# Fitting a nanobody to an Asp23/Gls24 family protein

The target, an Asp23/Gls24 family envelope stress response protein from Mycoplasmatota: MNWINVSYNSNQTYIVQESALLNAIELVISSAKNVIKSSVPKLEIDPDHSNLNILIEIKLKNITKEHDPYSIVKDLTFDIEESVRALIDKKPKNVQVILLDIY

The starting binder, a nanobody of 121 residues: QVQLVESGGALVQPGGSLRLSCAASGFTLGPSEIRWYRQAPGKEREWVAGINFRVDTISYEDSVEGRFTISRDDARNTVYLQMNSLKPEDTAVYYCAARVKIRPGVSVDYWGQGTQVTVSS

The two are predicted to dock like this:
Amino acid sequence: MNWINVSYNSNQTYIVQESALLNAIELVISSAKNVIKSSVPKLEIDPDHSNLNILIEIKLKNITKEHDPYSIVKDLTFDIEESVRALIDKKPKNVQVILLDIY
Amino acid sequence: QVQLVESGGALVQPGGSLRLSCAASGFTLGPSEIRWYRQAPGKEREWVAGINFRVDTISYEDSVEGRFTISRDDARNTVYLQMNSLKPEDTAVYYCAARVKIRPGVSVDYWGQGTQVTVSS
Repeated sequence: MNWINVSYNSNQTYIVQESALLNAIELVISSAKNVIKSSVPKLEIDPDHSNLNILIEIKLKNITKEHDPYSIVKDLTFDIEESVRALIDKKPKNVQVILLDIY
Repeated sequence: QVQLVESGGALVQPGGSLRLSCAASGFTLGPSEIRWYRQAPGKEREWVAGINFRVDTISYEDSVEGRFTISRDDARNTVYLQMNSLKPEDTAVYYCAARVKIRPGVSVDYWGQGTQVTVSS
């Protein structure tokens, strides 16, 4: 299982396992109203274990006039960034959210 | 602690104007979404307009677009709905609602108590 090394002072680190990152991201997606996860989030952890890229595929459900799909996707992206930042003490390199369908 | 209080509802003649206020306390507007709804007697509550402060979007229901405008006053932590060219069909109790982020991925919805708008000759 892959991991991220996180430094919290000049001579100490802690490790965040990939499974912890996946669980945090999936919690954000499952908590988001009108959003359905279409696949397991894909994490590409850097070879030096310093950071990652994140790819997420979703669908939107129950969209009416009061919903703006653009705002929903952007809010989700921000929430994922914040959730990952809480674990690794820095922003992920990239969060891609692919909207597959609206129904 | 989170509270939304609407005010500004009144009786007004067709073609008139009103400004509704939604005063918020217990949270910051910045990461929030504020939406205005209305409910006429015997009808379902309907969405009127919304502002998402996090992503800088404003939207309006078709029948009010061009007549209603959302604005905000950060110093007073208040969102306004300016209603111009009012019609009898706009008669309703108007509510503001907030979707407030309490942590990443988790939001709570709050509702005000409503303010009555009556458009009548």

Numbering runs sequentially along each chain and follows no antibody scheme. The site centres on a target helix, where S71, K74 and F78 lie beside the acidic D75, D79 and E82. The binder meets it with its CDR2 and CDR3 loops, while CDR1 and the framework reach a neighbouring target loop carrying K65 and E66.

Every structure and effect here comes from a computed assessment of the interface, with nothing measured. Each candidate is made from, and compared with, the best design so far, called the reference.

## 1. V55→E

Problem: How would you characterise the impact of V55→E on the bound state?

Solution: It is predicted to be greatly destabilised. In CDR2, V55 rests against target S71, K74 and F78, whereas the glutamate candidate has no reliable placement. A carboxylate probably suits neither the aromatic ring nor the acidic surface nearby. The starting design remains the reference.

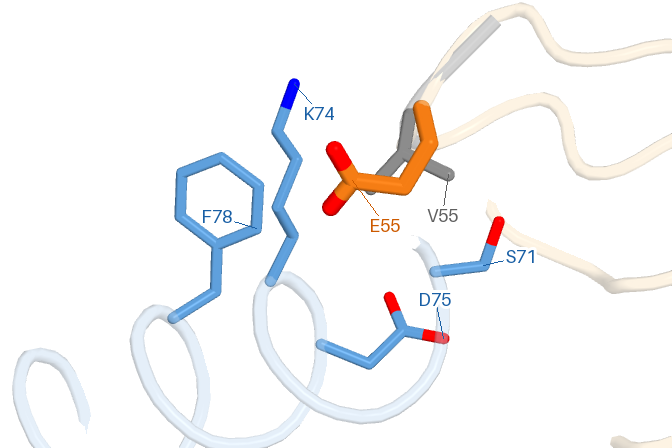
V55→E is overlaid on the earlier pose beside target S71, K74, D75 and F78, with the old side chain gray, the new one orange and target residues blue. Dashes in these pictures mark polar contacts in a single prediction; the discussion ignores those that don't recur across predictions.

## 2. N52→T/V55→E

Problem: If N52→T/V55→E were the only difference from the reference, would binding remain the same?

Solution: No, predicted binding falls sharply. In the reference, CDR2's N52 hydrogen-bonds to target D75 and V55 lies against the helix, but this candidate cannot be placed confidently. V55→E is already very damaging alone, so the threonine's effect is unknown. Neither mutation is kept.

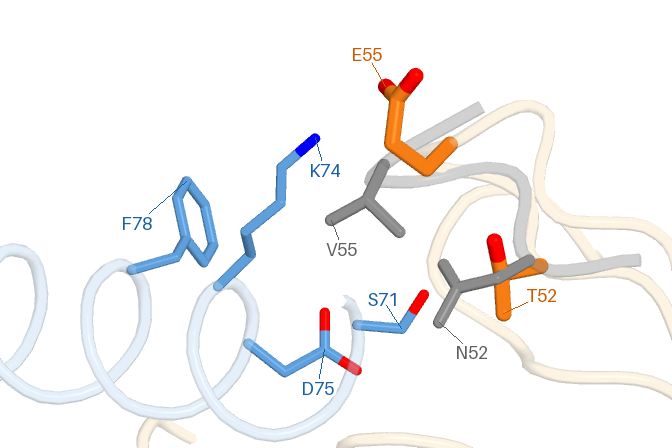
N52→T/V55→E is shown with target S71, K74, D75 and F78.

## 3. N52→H

Problem: Consider N52→H. Does it raise, lower or preserve binding?

Solution: It raises predicted binding. Histidine keeps asparagine's hydrogen bond to target D75 and also presses against that residue. Binder V55 now touches D75 too, and K101 gains a salt bridge to it. The polar ring seems to settle the binder around this aspartate. H52 joins the reference.

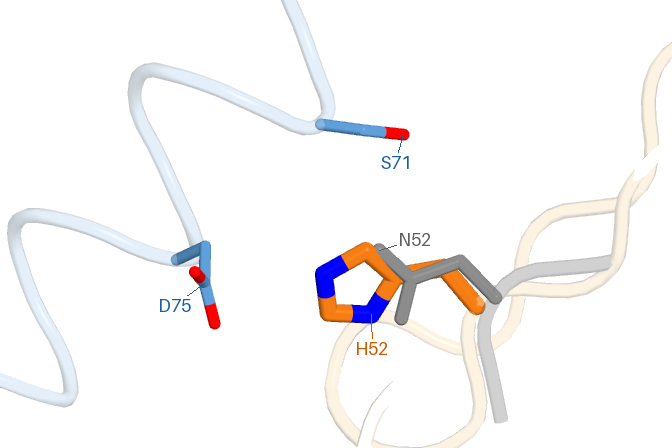
N52→H is shown with target S71 and D75.

## 4. K101→F

Problem: Is K101→F an upgrade?

Solution: No, it is a large predicted downgrade. K101 in CDR3 forms salt bridges with target D75 and D79. Phenylalanine cannot pair with these charges, which may be why no dependable bound arrangement emerges. Lysine stays.

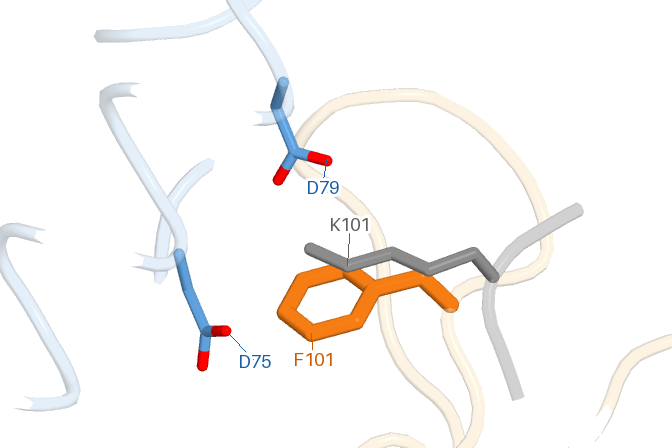
K101→F is shown with target D75 and D79.

## 5. V55→H

Problem: What does V55→H do to the strength of the complex?

Solution: It weakens the modelled complex. Valine fits against target Y70, S71, K74, D75 and F78. Histidine still touches S71 and K74 and hydrogen-bonds to D75, but gives up the aromatic contacts.

Binder R54 also loses its links to target D79 and the D75 backbone, and K101 loses its bridge to D75. The larger, polar ring apparently disturbs its neighbours, and V55 is retained.

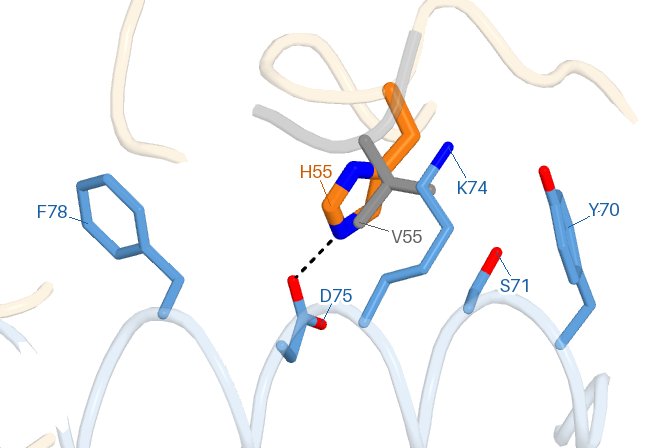
V55→H is shown with target Y70, S71, K74, D75 and F78.

## 6. R54→N

Problem: Is the R54→N candidate a stronger binder?

Solution: No, it is predicted to be far weaker. From CDR2, R54 forms salt bridges with target D75 and D79, hydrogen-bonds to the D75 backbone and leans on F78. Asparagine yields no convincing pose, plausibly because it lacks both the reach and the charge. R54 stays.

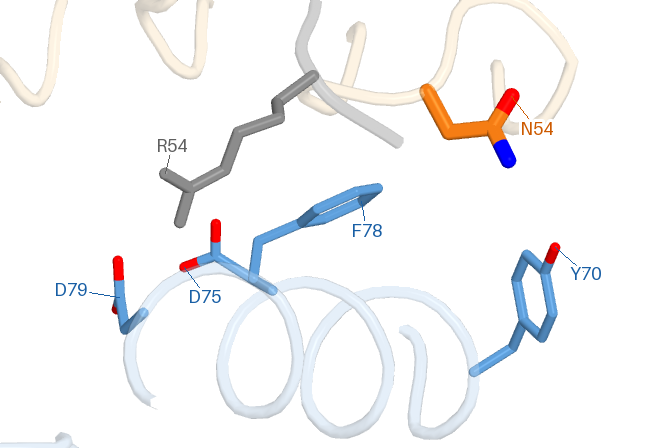
R54→N is overlaid on the earlier pose beside target Y70, D75, F78 and D79.

## 7. V55→K

Problem: How does V55→K affect the bound state?

Solution: It strongly destabilises the computed bound state and is set aside. Valine's fit along the helix from target Y70 to F78 gives way to an uncertain placement. With glutamate, histidine and lysine all faring worse, this position appears to need a compact nonpolar side chain.

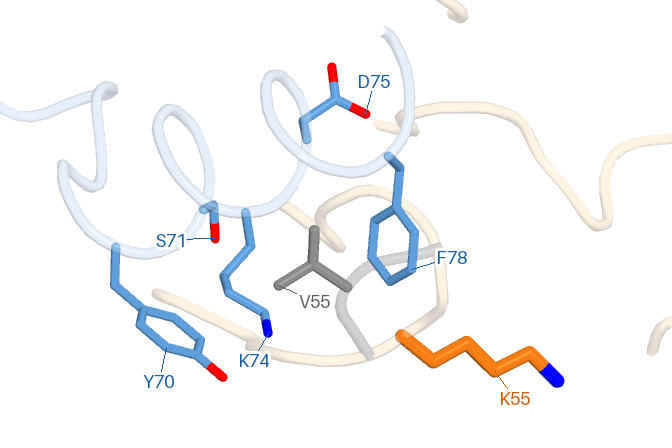
V55→K is overlaid on the earlier pose beside target Y70, S71, K74, D75 and F78.

## 8. K101→R

Problem: With K101→R as the only change, would binding remain the same?

Solution: No, it is expected to decrease greatly. Arginine pairs with target D79 and lies against it, but loses lysine's bridge to D75. Binder R54 lets go of D79 and the D75 backbone, and V55 no longer touches D75. Positive charge alone seems insufficient, and the broader guanidinium group may fit this cluster poorly. K101 stays.

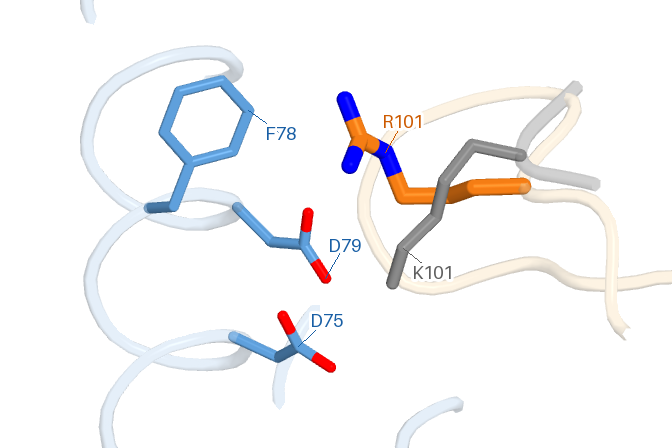
K101→R is shown with target D75, F78 and D79.

## 9. G105→Y

Problem: Consider G105→Y. Does binding rise, fall or hold?

Solution: Predicted binding falls steeply. G105 in CDR3 only grazes target V28, S31, A32 and D79, and the tyrosine candidate finds no trustworthy pose. The ring may be too large for the space, or the loop may accommodate it poorly. The reference is unchanged.

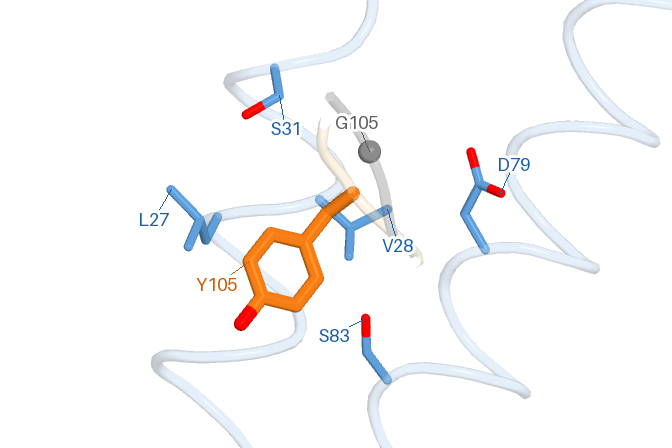
G105→Y is shown with target L27, V28, S31, D79 and S83.

## 10. R54→M

Problem: Is R54→M an upgrade?

Solution: No, the prediction is a severe downgrade, with no well-defined complex. Methionine is long and flexible, but cannot reproduce arginine's salt bridges to target D75 and D79. Together with the asparagine result, this suggests that length without charge is insufficient. Arginine is retained.

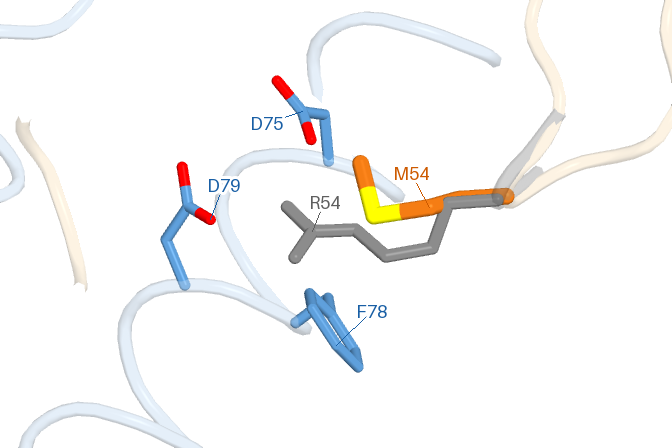
R54→M is shown with target D75, F78 and D79.

## 11. S107→G

Problem: What does S107→G do to the strength of the complex?

Solution: It strengthens the predicted complex. Neither residue at this CDR3 position keeps steady contact with the target. In the binder's framework, however, the Y60 backbone gains a hydrogen bond to target K65, and binder E65 gains a salt bridge to the same lysine. Glycine may let the binder seat differently, though the contacts do not show how. G107 is carried forward.

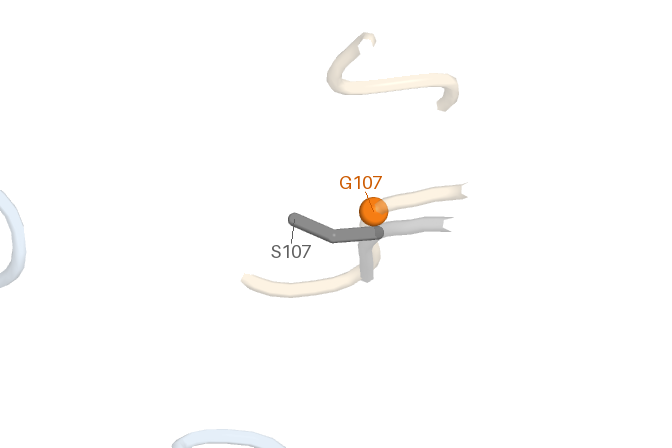
S107→G is shown, with no target residue close enough to draw.

## 12. L29→R

Problem: Is the L29→R candidate a stronger binder?

Solution: No, it is predicted to bind about as well. Neither leucine nor arginine at this CDR1 position engages the target consistently, which probably explains why adding a charge matters so little. The reference keeps L29.

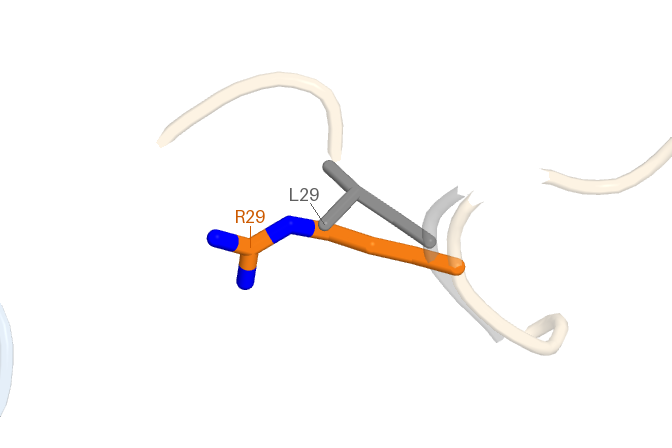
L29→R is shown, with no target residue near enough to include.

## 13. G105→Y with G107 present

Problem: How would you characterise the impact of G105→Y now that the loop carries G107?

Solution: The bound state is again predicted to be greatly destabilised. In this reference, the G105 backbone hydrogen-bonds to target D79, while tyrosine leaves the binder's placement unresolved. The nearby glycine does not appear to make room for the ring, and the mutation is dropped.

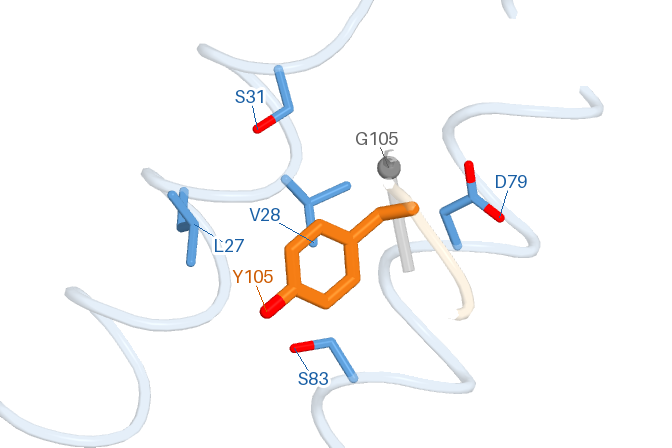
G105→Y is shown beside target L27, V28, S31, D79 and S83.

## 14. S59→W/G105→A

Problem: If S59→W/G105→A were the only difference from the reference, would binding remain the same?

Solution: No, predicted binding increases. In CDR2, S59 only brushes target K65, whereas tryptophan lies against E66 and D68 and hydrogen-bonds to the E66 backbone. In CDR3, alanine keeps the backbone bond to target D79 and nestles against V28, S31 and A32.

Elsewhere, binder R35, H52 and K101 gain contacts, while Y37 releases target E66 and Y60 loses its bond to K65. Both mutations plausibly fill unused space, but neither can take the credit alone. Both enter the reference.

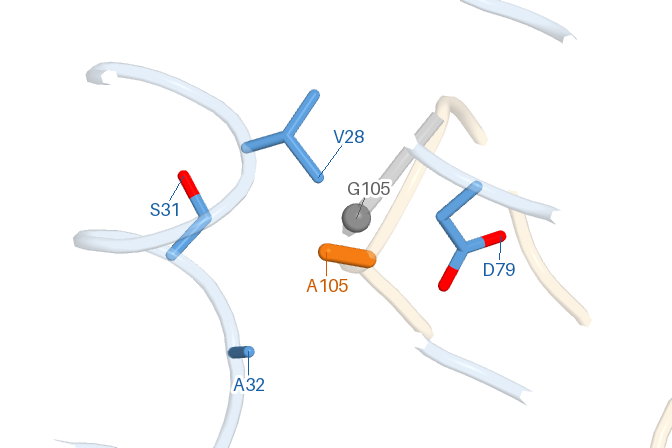
G105→A is shown with target V28, S31, A32 and D79.

## 15. A105→Y

Problem: Consider A105→Y. Does it raise, lower or preserve binding?

Solution: It lowers computed binding. Tyrosine reaches target L27 and V28 and makes a backbone hydrogen bond to S31, but alanine's contact with A32 and bond to D79 disappear. Binder P104 gains contact with target E82, yet R54 loses its bridge there, and H52 and K101 lose some packing. Bulk again seems to be the difficulty, and A105 stays.

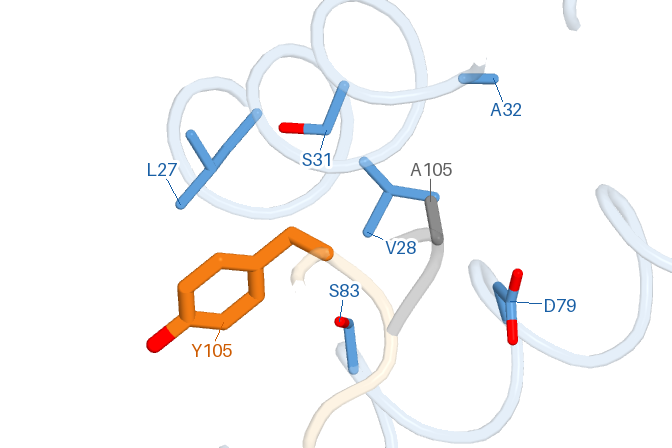
A105→Y is shown with target L27, V28, S31, A32, D79 and S83.

## 16. R54→M/W59→Y

Problem: Is R54→M/W59→Y an upgrade?

Solution: No, it is a major predicted downgrade. Methionine still touches target F78, but the bridges to D75, D79 and E82 are gone. Tyrosine keeps contact with target D68 and loses E66, while binder R35, H52 and V55 also shed contacts. R54→M was very damaging alone and could account for this result, so the cost of W59→Y is unclear. Neither is kept.

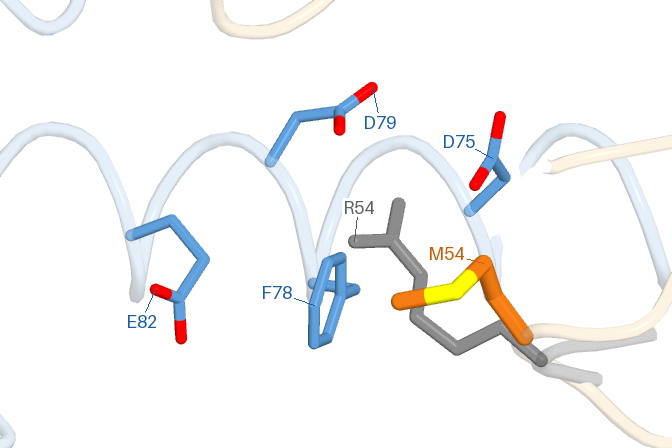
R54→M is shown with target D75, F78, D79 and E82.

## 17. W59→H

Problem: What does W59→H do to the strength of the complex?

Solution: Nothing notable is predicted. Histidine keeps the hydrogen bond to the target's E66 backbone and the contact with D68, but no longer lies against E66. Binder Y37 gains a bond to E66 and E61 a bridge to target K65, while R35 and H52 lose contacts. These changes may roughly cancel, and W59 remains.

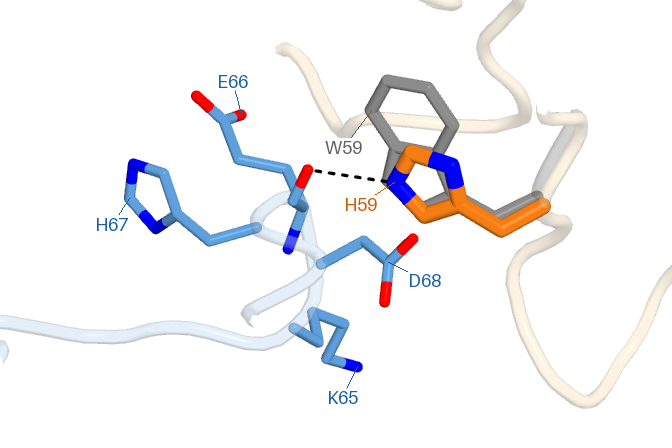
W59→H is shown with target K65, E66, H67 and D68.

## What this target wants from a binder

The best design overall carries N52→H/S59→W/G105→A/S107→G: QVQLVESGGALVQPGGSLRLSCAASGFTLGPSEIRWYRQAPGKEREWVAGIHFRVDTIWYEDSVEGRFTISRDDARNTVYLQMNSLKPEDTAVYYCAARVKIRPAVGVDYWGQGTQVTVSS

It is predicted to be far better than the start, with moderate confidence in its modelled interface.

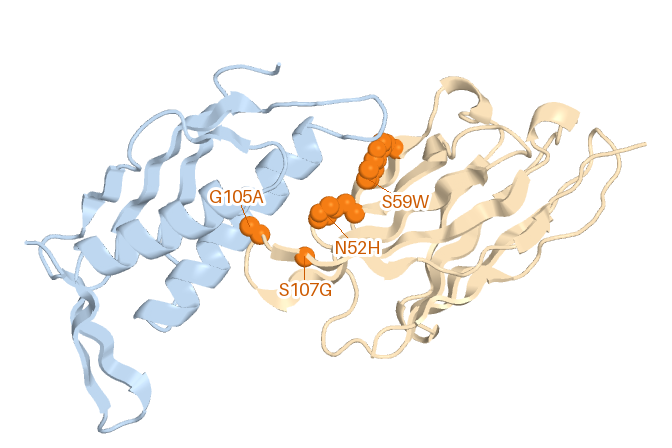
The whole final complex is shown with the target pale blue, the binder pale orange and the side chains that differ from the start as orange spheres.

The predictions favor positive side chains of the right shape facing the target's acidic helix: binder R54 against D75, D79 and E82, and K101 against D75 and D79. Beside them, they favor a hydrogen-bonding ring at binder position 52 and a compact, nonpolar valine at 55, against target Y70 and F78.

At the target's loop, binder R35 pairs with E66 and W47 covers K65 and E66. Tryptophan and histidine serve about equally at binder position 59, each offering a ring that bonds to the E66 backbone. In CDR3, the predictions favor a small residue at 105, whose backbone can reach target D79, and glycine at 107 despite its lack of steady contact.

They argue against removing the charge at binder position 54, putting charge or a polar ring at 55, placing bulky tyrosine at 105, or replacing K101, even with arginine.